# Fitting a helical minibinder to a DM13 domain-containing protein

The starting design was a 94-residue helical minibinder set against a DM13 domain-containing protein from Bacteroidota.

Starting design: QSFFEIIKKYLEKIENATDFSEIKELLSQMIKKLGGDDKYISMVKKAKSINGLLEILDFFFFELIKRTKDKKKKKEIADLFNEFVLPLQEFEEN

Target: MKTQAFFFSLLLVLGVTFTACEKDGDTQIIDSSQPVGAFMTDRSGDFIAQNGTPTTGMAAVGTDEDGNTFLRFNNEFTTELGTGTVSVYLSTSDEFKPDPGNGNPDLRLIGAVSQNGENYFRVSSSVASQFSHVILWCGSANIPFGYAPLQ

Here is the predicted structure of the unmutated complex.
Amino acid sequence: MKTQAFFFSLLLVLGVTFTACEKDGDTQIIDSSQPVGAFMTDRSGDFIAQNGTPTTGMAAVGTDEDGNTFLRFNNEFTTELGTGTVSVYLSTSDEFKPDPGNGNPDLRLIGAVSQNGENYFRVSSSVASQFSHVILWCGSANIPFGYAPLQ
Amino acid sequence: QSFFEIIKKYLEKIENATDFSEIKELLSQMIKKLGGDDKYISMVKKAKSINGLLEILDFFFFELIKRTKDKKKKKEIADLFNEFVLPLQEFEEN
């Protein structure tokens, strides 16, 4: 019977991976981009949809209980993800004008939306304080999907 | 061997980089190992700032995700891209 070798290999993979991760039943060590404890909002604003997209929800800049700074999208956050990835920028305005290579000092890439609903992006405190807008950009459609002023 | 493993290895190297020239070299090597278009390597070599590198990486990772068929792998690559941003922001500040 050849099935014994198959089960033996499967057992080895499971034992190494999950036993080490589940010692305390804790998932937070896997993703250091998540806040520790409660999130305290410093500035926030509603997304304003652009170009007919279903963009909605709220963006906030704030800190976790360890003093780490994040950009947060709330549980109601939605944007169009079917056309590809959506890039997240902080900006001094609602205008998207990148200058690849040189860099536009009025823009700062923060990351990419990985899902609708709640998102957290770890940012430095200096970056968070320099900018007043969140911009959502879709490279595949070459248009902005929306923005949120932060007040 | 996998895109995930390559990206994660270079993230660790970038976190320990000491100057801008080293970061550009590491990013060029990563793009090459991921099979990226030579135009991105050329743009990285000419880049003038960390912010400019981040803008190049946005375009490169978009194309990498676009080439990836599996939805799970797309999300994994996007999540790894997000891990690049903070170390590069912190380097800019120093």
């Amino acid at each position: 019977m050849k099935t014994q070798a198959f089960f033996f290999s499967l057992l080895l993979v499971l034992g190494v991976t999950f036993t080490a991760c589940e010692k305390d039943g804790d998932t937070q060590i896997i993703d250091s981009s998540q806040p520790v404890g409660a999130f305290m909002t410093d500035r926030s604003g509603d997304f304003i949809a652009q170009n007919g997209t279903p963009t909605t929800g709220m963006a906030a800049v704030g800190t976790d209980e360890d003093g780490n700074t994040f950009l947060r999208f709330n549980n109601e956050f939605t944007t169009e993800l079917g056309t590809g990835t959506v890039s997240v920028y902080l900006s001094t305005s609602d205008e998207f004008k990148p200058d690849p290579g040189n860099g536009n000092p009025d823009l700062r890439l923060i990351g990419a939306v990985s899902q609708n609903g709640e998102n957290y992006f770890r940012v430095s405190s200096s970056v968070a304080s320099q900018f007043s807008h969140v911009i959502l950009w879709c490279g595949s459609a070459n248009i902005p999907f929306g923005y949120a002023p932060l007040q | 061997q996998s895109f995930f493993e390559i990206i994660k290895k270079y993230l660790e190297k970038i976190e320990n980089a000491t100057d801008f020239s080293e970061i550009k070299e590491l990013l060029s090597q990563m793009i090459k190992k991921l099979g990226g278009d030579d135009k991105y390597i050329s743009m990285v070599k000419k880049a003038k700032s960390i912010n400019g590198l981040l803008e190049i990486l946005d375009f490169f990772f978009f194309e990498l995700i676009k080439r990836t068929k599996d939805k799970k792998k797309k999300k994994e690559i996007a999540d790894l891209f997000n891990e690049f941003v903070l170390p590069l922001q912190e380097f800019e500040e120093n």

The binder's fourth helix and the loop before it lay along the target's Pro98–Asn104 loop, with binder Asp58 hydrogen bonding to target Ser87 and Tyr89. The fifth helix covered the target strand carrying Leu109 through Ala112 and continued toward target Arg122 and Ser126.

All structures and effects on binding here were predicted by a model, not measured in a laboratory. Each variant was made from, and compared with, the best design so far, called the working design.

## The fifth helix and the target's strands

The first variant changed phenylalanine 81 to isoleucine and glutamate 93 to aspartate, and was predicted to bind about as tightly as the start. Binder Phe81 had rested on target Leu109, Gly111 and Ala112, whereas isoleucine reached only Ala112. The shorter Asp93 kept a hydrogen bond to target Ser124 but lost Ser126. Neither mutation was kept.

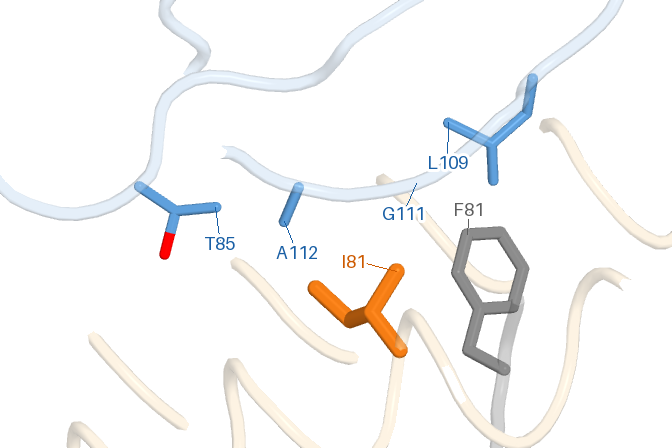
Phenylalanine 81 (gray, old) to isoleucine (orange, new), with target Leu109, Gly111 and Ala112 in blue. Only one of the repeated predictions is pictured each time, with dashes for its possible hydrogen bonds; a bond that most other predictions lack is treated as absent in the text.

Serine 49 to asparagine with leucine 86 to tyrosine made binding more likely, by the model, and this became the working design. Binder Asn49 bonded to the backbone of target Asn102 as serine had. Tyr86 preserved leucine's packing against target Arg122 and Val123 and added a hydrogen bond to Arg122, a plausible source of the gain. Binder Glu92 also formed a salt bridge with target Arg108.

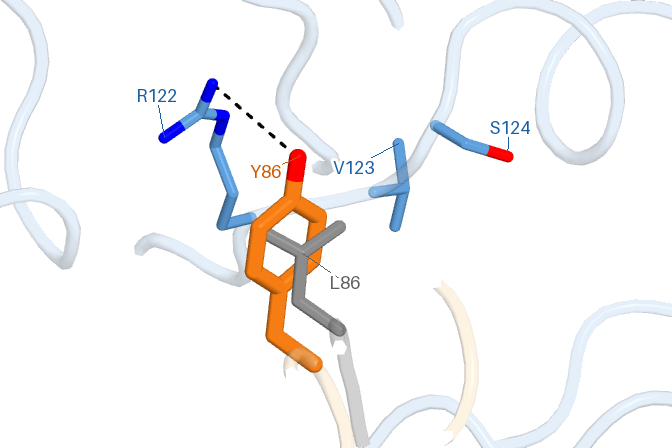
Leucine 86 to tyrosine, beside target Arg122, Val123 and Ser124.

A variant with isoleucine 65 to valine and tyrosine 86 to asparagine was predicted to bind more weakly and was dropped. Binder Val65 still touched target Thr85, but Asn86 lost both the hydrogen bond to target Arg122 and the contact with Val123. The smaller side chains may have covered too little surface.

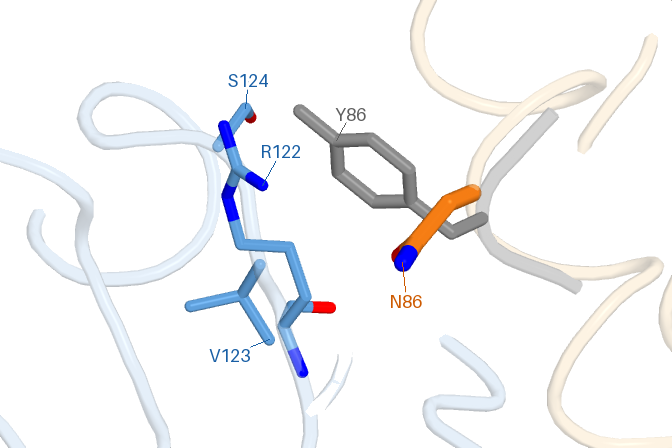
Tyrosine 86 to asparagine, with target Arg122, Val123 and Ser124.

Changing phenylalanine 59 to aspartate and phenylalanine 81 to methionine left predicted binding about level, so the working design stood. Binder Phe59 had lain against target Pro98 and Pro100, while aspartate only grazed Pro100. Met81 kept target Leu109 but gave up Gly111 and Ala112. Neither aromatic ring appeared essential.

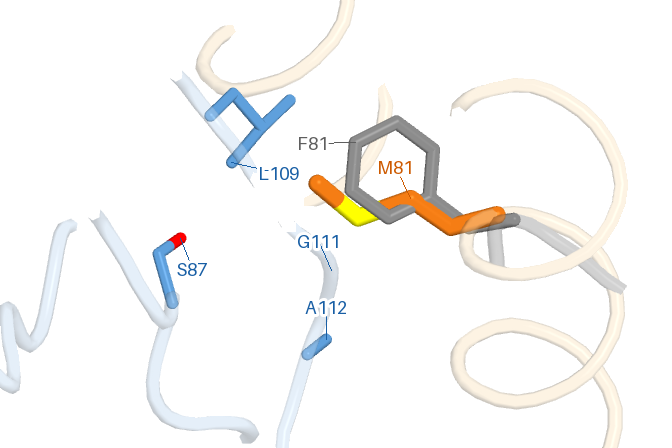
Phenylalanine 81 to methionine, near target Leu109, Gly111 and Ala112.

With alanine 47 to lysine and phenylalanine 81 to tyrosine, the design was far less likely to bind, by the model, and both were discarded. Binder Ala47 had sat against target Gly101, and Phe81 on the nonpolar patch around target Leu109. The variant could not be placed reliably, so no new contacts explained the result. Crowding at the loop or a buried hydroxyl were both possibilities.

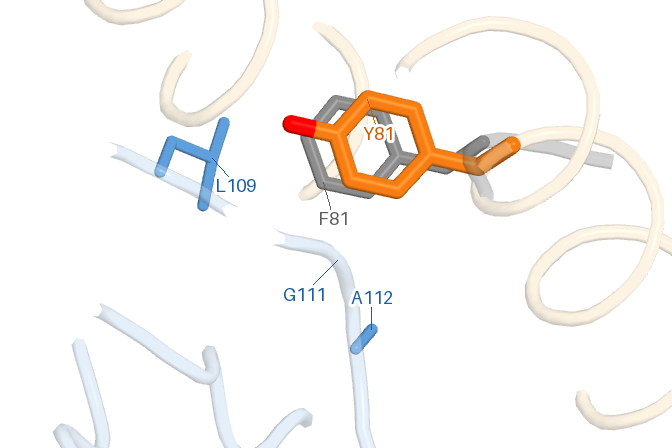
Phenylalanine 81 to tyrosine, with target Leu109, Gly111 and Ala112.

## The ends of the contact helices

Leucine 54 to valine plus isoleucine 65 to tyrosine was predicted to bind far more weakly and was set aside. Binder Val54 still met target Leu109, and Tyr65 touched target Gly84 as well as Thr85. Elsewhere, packing against target Asp99, Pro100 and Arg108 thinned. A bulkier group at one end of the helix and a smaller one near the other may have disturbed its seating.

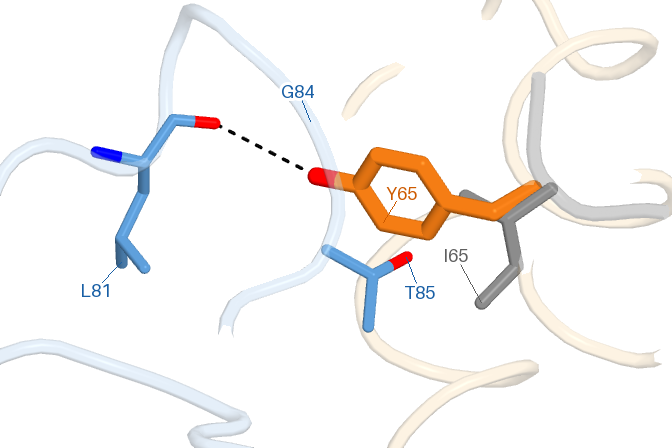
Isoleucine 65 to tyrosine, beside target Leu81, Gly84 and Thr85.

Asparagine 51 to glutamine with phenylalanine 62 to threonine was about as likely to bind, by the model, and was not adopted. Binder Gln51 traded hydrogen bonds with target Asn104 and Arg108 for one to the Leu109 backbone. Position 62 stayed on target Gly139 while exchanging Thr85 for Ser140. These trades may have roughly balanced.

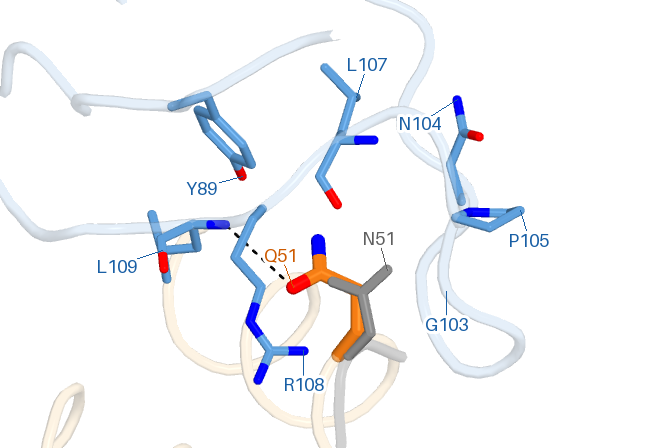
Asparagine 51 to glutamine, among target Asn104, Leu107, Arg108 and Leu109.

Mutating alanine 47 to glutamine and tyrosine 86 to arginine gave far weaker predicted binding, and neither was kept. Binder Gln47 bonded to the backbone of target Pro100 and Gly101, but its neighbor Lys48 lost its own backbone bond to Gly101. Binder Arg86 left target Arg122 and Val123, perhaps repelled by the like charge, and merely brushed target Ser32 and Ser33. Either mutation could have been responsible.

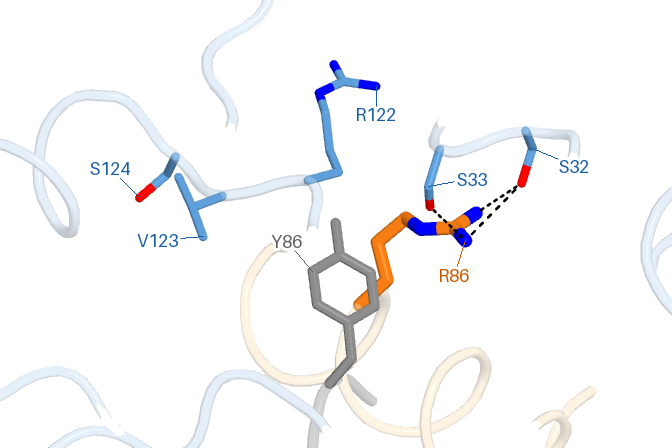
Tyrosine 86 to arginine, with target Ser32, Ser33, Arg122 and Val123.

Phenylalanine 62 to threonine, now paired with glutamine 89 to asparagine, was predicted to bind more tightly, and both entered the working design. Binder Thr62 again lay against target Gly139 and Ser140. Binder Gln89 had bonded to the backbone of target Ser124; the shorter asparagine instead bonded to target Arg108 and the Leu109 backbone. Since Thr62 had appeared in a neutral variant, this amide's fit to the strand seemed the likelier cause, though it was never tested alone.

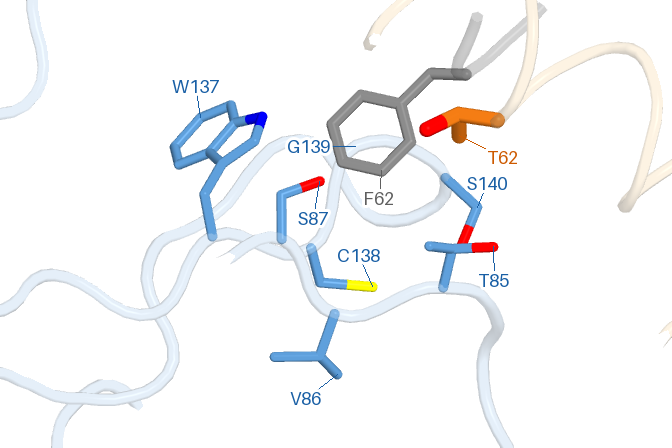
Phenylalanine 62 to threonine, near target Thr85, Gly139 and Ser140.

## The middle of the fourth helix and the periphery

Aspartate 58 to glutamate with phenylalanine 59 to leucine was predicted to bind about equally well and was not retained. Binder Glu58 kept the hydrogen bonds to target Ser87 and Tyr89, suggesting that those hydroxyls accepted a carboxylate at either length. Leu59 held target Pro100 but no longer reached Pro98.

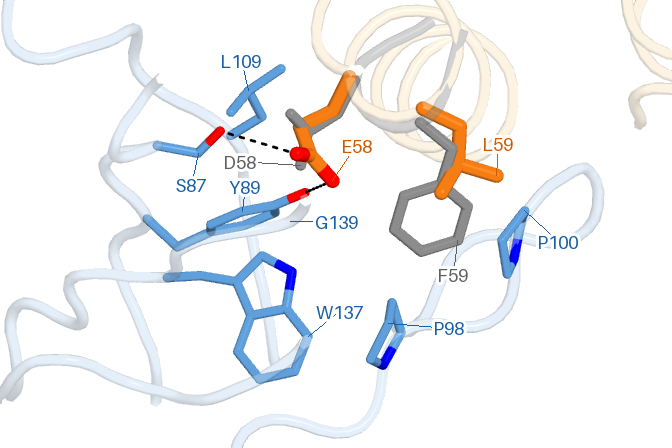
Aspartate 58 to glutamate and phenylalanine 59 to leucine, with target Ser87, Tyr89, Pro98 and Pro100.

Glutamate 83 to arginine and phenylalanine 91 to tyrosine made no clear difference to predicted binding, leaving the working design unchanged. Binder Glu83 had touched target Leu14, outside the main site, and neither new side chain made a lasting contact.

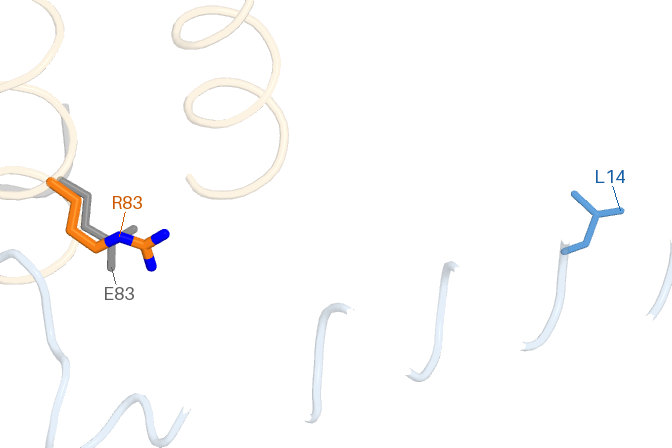
Glutamate 83 to arginine, with target Leu14.

The variant carrying leucine 54 to isoleucine and glutamate 55 to histidine was less likely to bind, by the model, and was dropped. Binder Ile54 stayed on target Leu109. Glu55 had hydrogen bonded to the backbone of target Asp99 and Asn104, whereas histidine turned toward target Tyr89 and Leu107. A carboxylate probably suited the loop's backbone amides better, although branching near the backbone at position 54 could also have hurt, as in the valine variant.

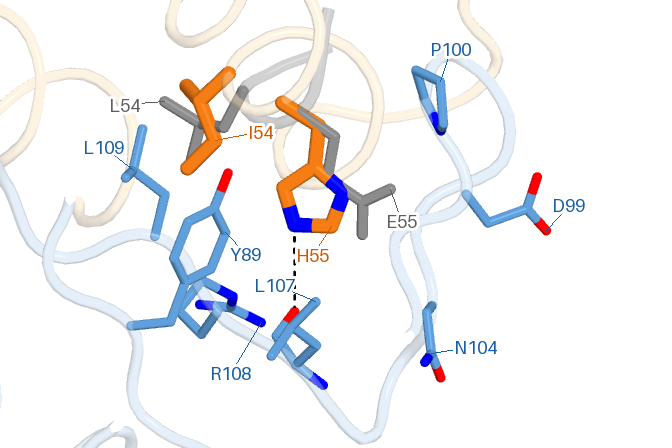
Glutamate 55 to histidine and leucine 54 to isoleucine, with target Tyr89, Asp99, Asn104, Leu107 and Leu109.

Glutamate 15 to phenylalanine with methionine 43 to valine was predicted to bind much as before and was not kept. Binder position 15 lost a faint contact with target Leu14, while Val43 touched target Pro100 as methionine had. The binder shifted on the target without evident cost.

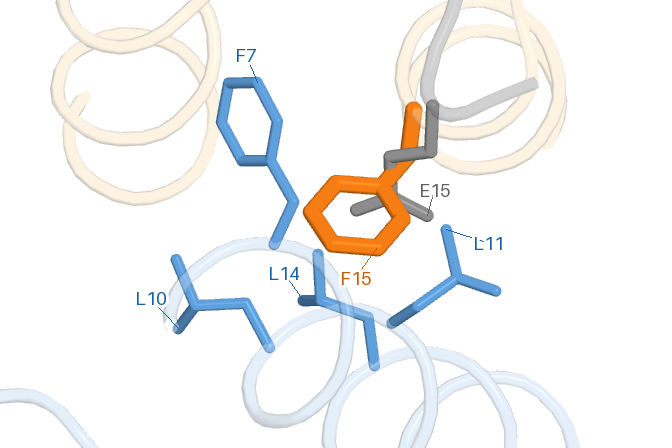
Glutamate 15 to phenylalanine, with target Phe7, Leu10, Leu11 and Leu14.

Glutamate 15 to tryptophan together with aspartate 58 to tyrosine weakened predicted binding, so the working design stayed. Binder Trp15 found target Phe6. Tyr58 kept a hydrogen bond to target Ser87 but lost Tyr89, reaching instead to the backbone of Thr85 and Gly139. The binder moved, and its Glu55 let go of target Asp99. The ring may have been too large for the acid's place.

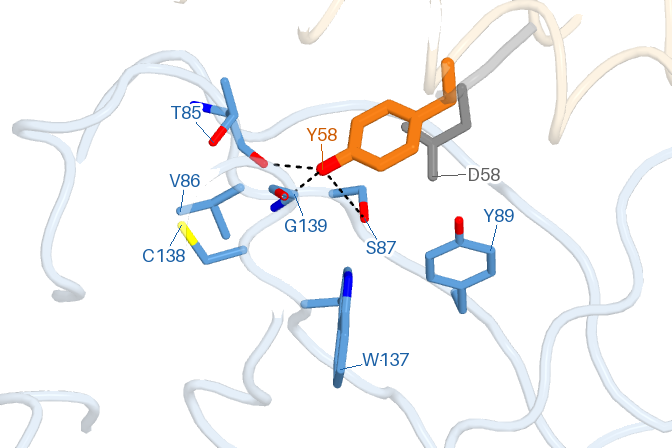
Aspartate 58 to tyrosine, among target Thr85, Ser87, Tyr89 and Gly139.

With glutamate 15 to lysine and glutamate 93 to aspartate, binding was about as likely, by the model, and neither was carried forward. Binder Lys15 had no stable partner, and Asp93 only skimmed target Ser124 and Ser126. The glutamates had contributed little contact in the working design.

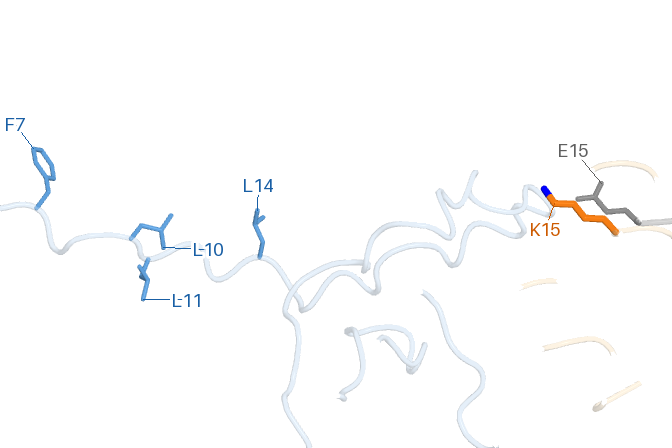
Glutamate 15 to lysine, with target Phe7, Leu10, Leu11 and Leu14.

## The target's exposed backbone and nearby loops

Threonine 18 to isoleucine plus phenylalanine 59 to leucine was predicted to bind with similar strength and was passed over. Binder position 18 made no consistent contact in either form. Leu59 again kept target Pro100 and released Pro98, a contact that seemed dispensable.

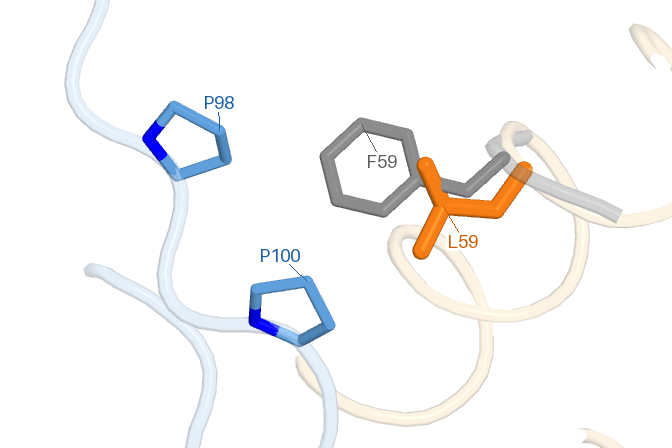
Phenylalanine 59 to leucine, beside target Pro98 and Pro100.

Changing phenylalanine 59 to glutamate and valine 85 to threonine left the design about as likely to bind, by the model, and neither was adopted. Binder Glu59 scarcely reached target Pro100. The new threonine kept valine's packing against target Leu109 and Ile110, lost Gly111 and bonded to the Ile110 backbone. That bond may only have offset lost packing or the cost of shedding water.

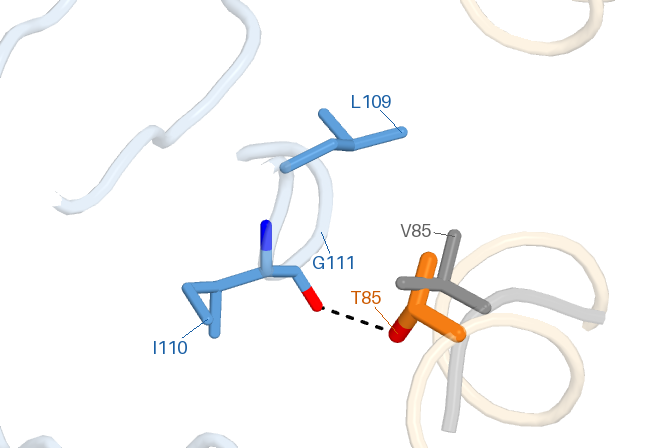
Binder valine 85 to threonine, with target Leu109, Ile110 and Gly111.

Lysine 66 to aspartate with asparagine 82 to threonine was predicted to bind more tightly and became the working design. Binder Lys66 had hardly reached target Ser140, but aspartate settled against Gly84 and hydrogen bonded to Ser140 and to both the backbone and side chain of Thr85. Binder Thr82 retained asparagine's bond to the target Ala112 backbone and touched Phe121. A short carboxylate among hydrogen bond donors offered the clearest explanation, though the two mutations were not separated.

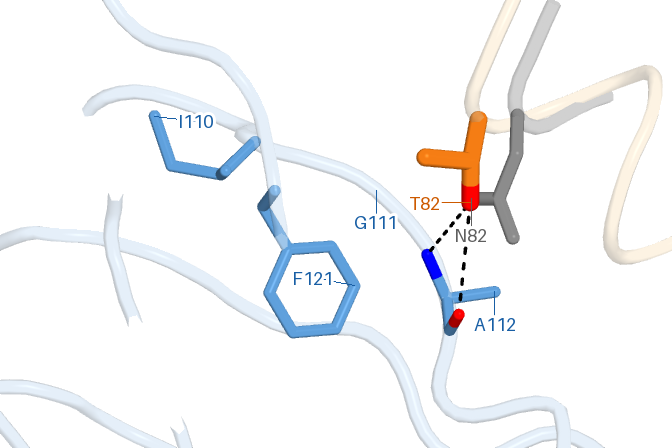
Asparagine 82 to threonine, near target Gly111, Ala112 and Phe121.

## The whole interface

That variant was the best overall and was predicted to bind far more tightly than the start. Its new residues were Asn49, Thr62, Asp66, Thr82, Tyr86 and Asn89.

Final design: QSFFEIIKKYLEKIENATDFSEIKELLSQMIKKLGGDDKYISMVKKAKNINGLLEILDFFFTELIDRTKDKKKKKEIADLFTEFVYPLNEFEEN

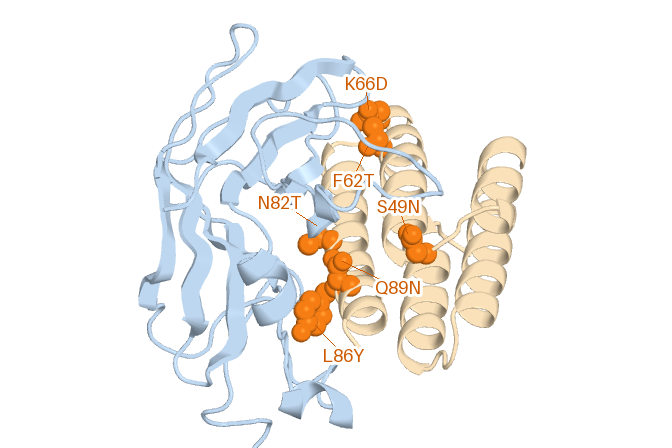
The final complex, with the target pale blue, the binder pale orange and side chains that differ from the start as orange spheres.

The predictions favored a fourth helix with acids facing the target's backbone and hydroxyl groups: Glu55 at the Asp99–Asn104 loop, aspartate or glutamate 58 at Ser87 and Tyr89, and Asp66 at Thr85 and Ser140. On the fifth helix they favored short polar residues, Thr82 and Asn89, along the target strand, and Tyr86 against target Arg122. Between these, binder Leu54, Phe81 and Val85 gave target Leu109 a nonpolar cover. Position 81 tolerated isoleucine or methionine, and position 59 even accepted acids.

The predictions disfavored variants that enlarged binder Ala47, replaced Leu54 or Ile65, put rings in place of the acids at 55 or 58, added a hydroxyl to Phe81, or exchanged Tyr86 for asparagine or arginine. Because mutations came in pairs, each individual preference remained an inference. Overall, the model favored compact hydrogen bonding side chains matched to the target's loops and exposed backbone, around a modest nonpolar center.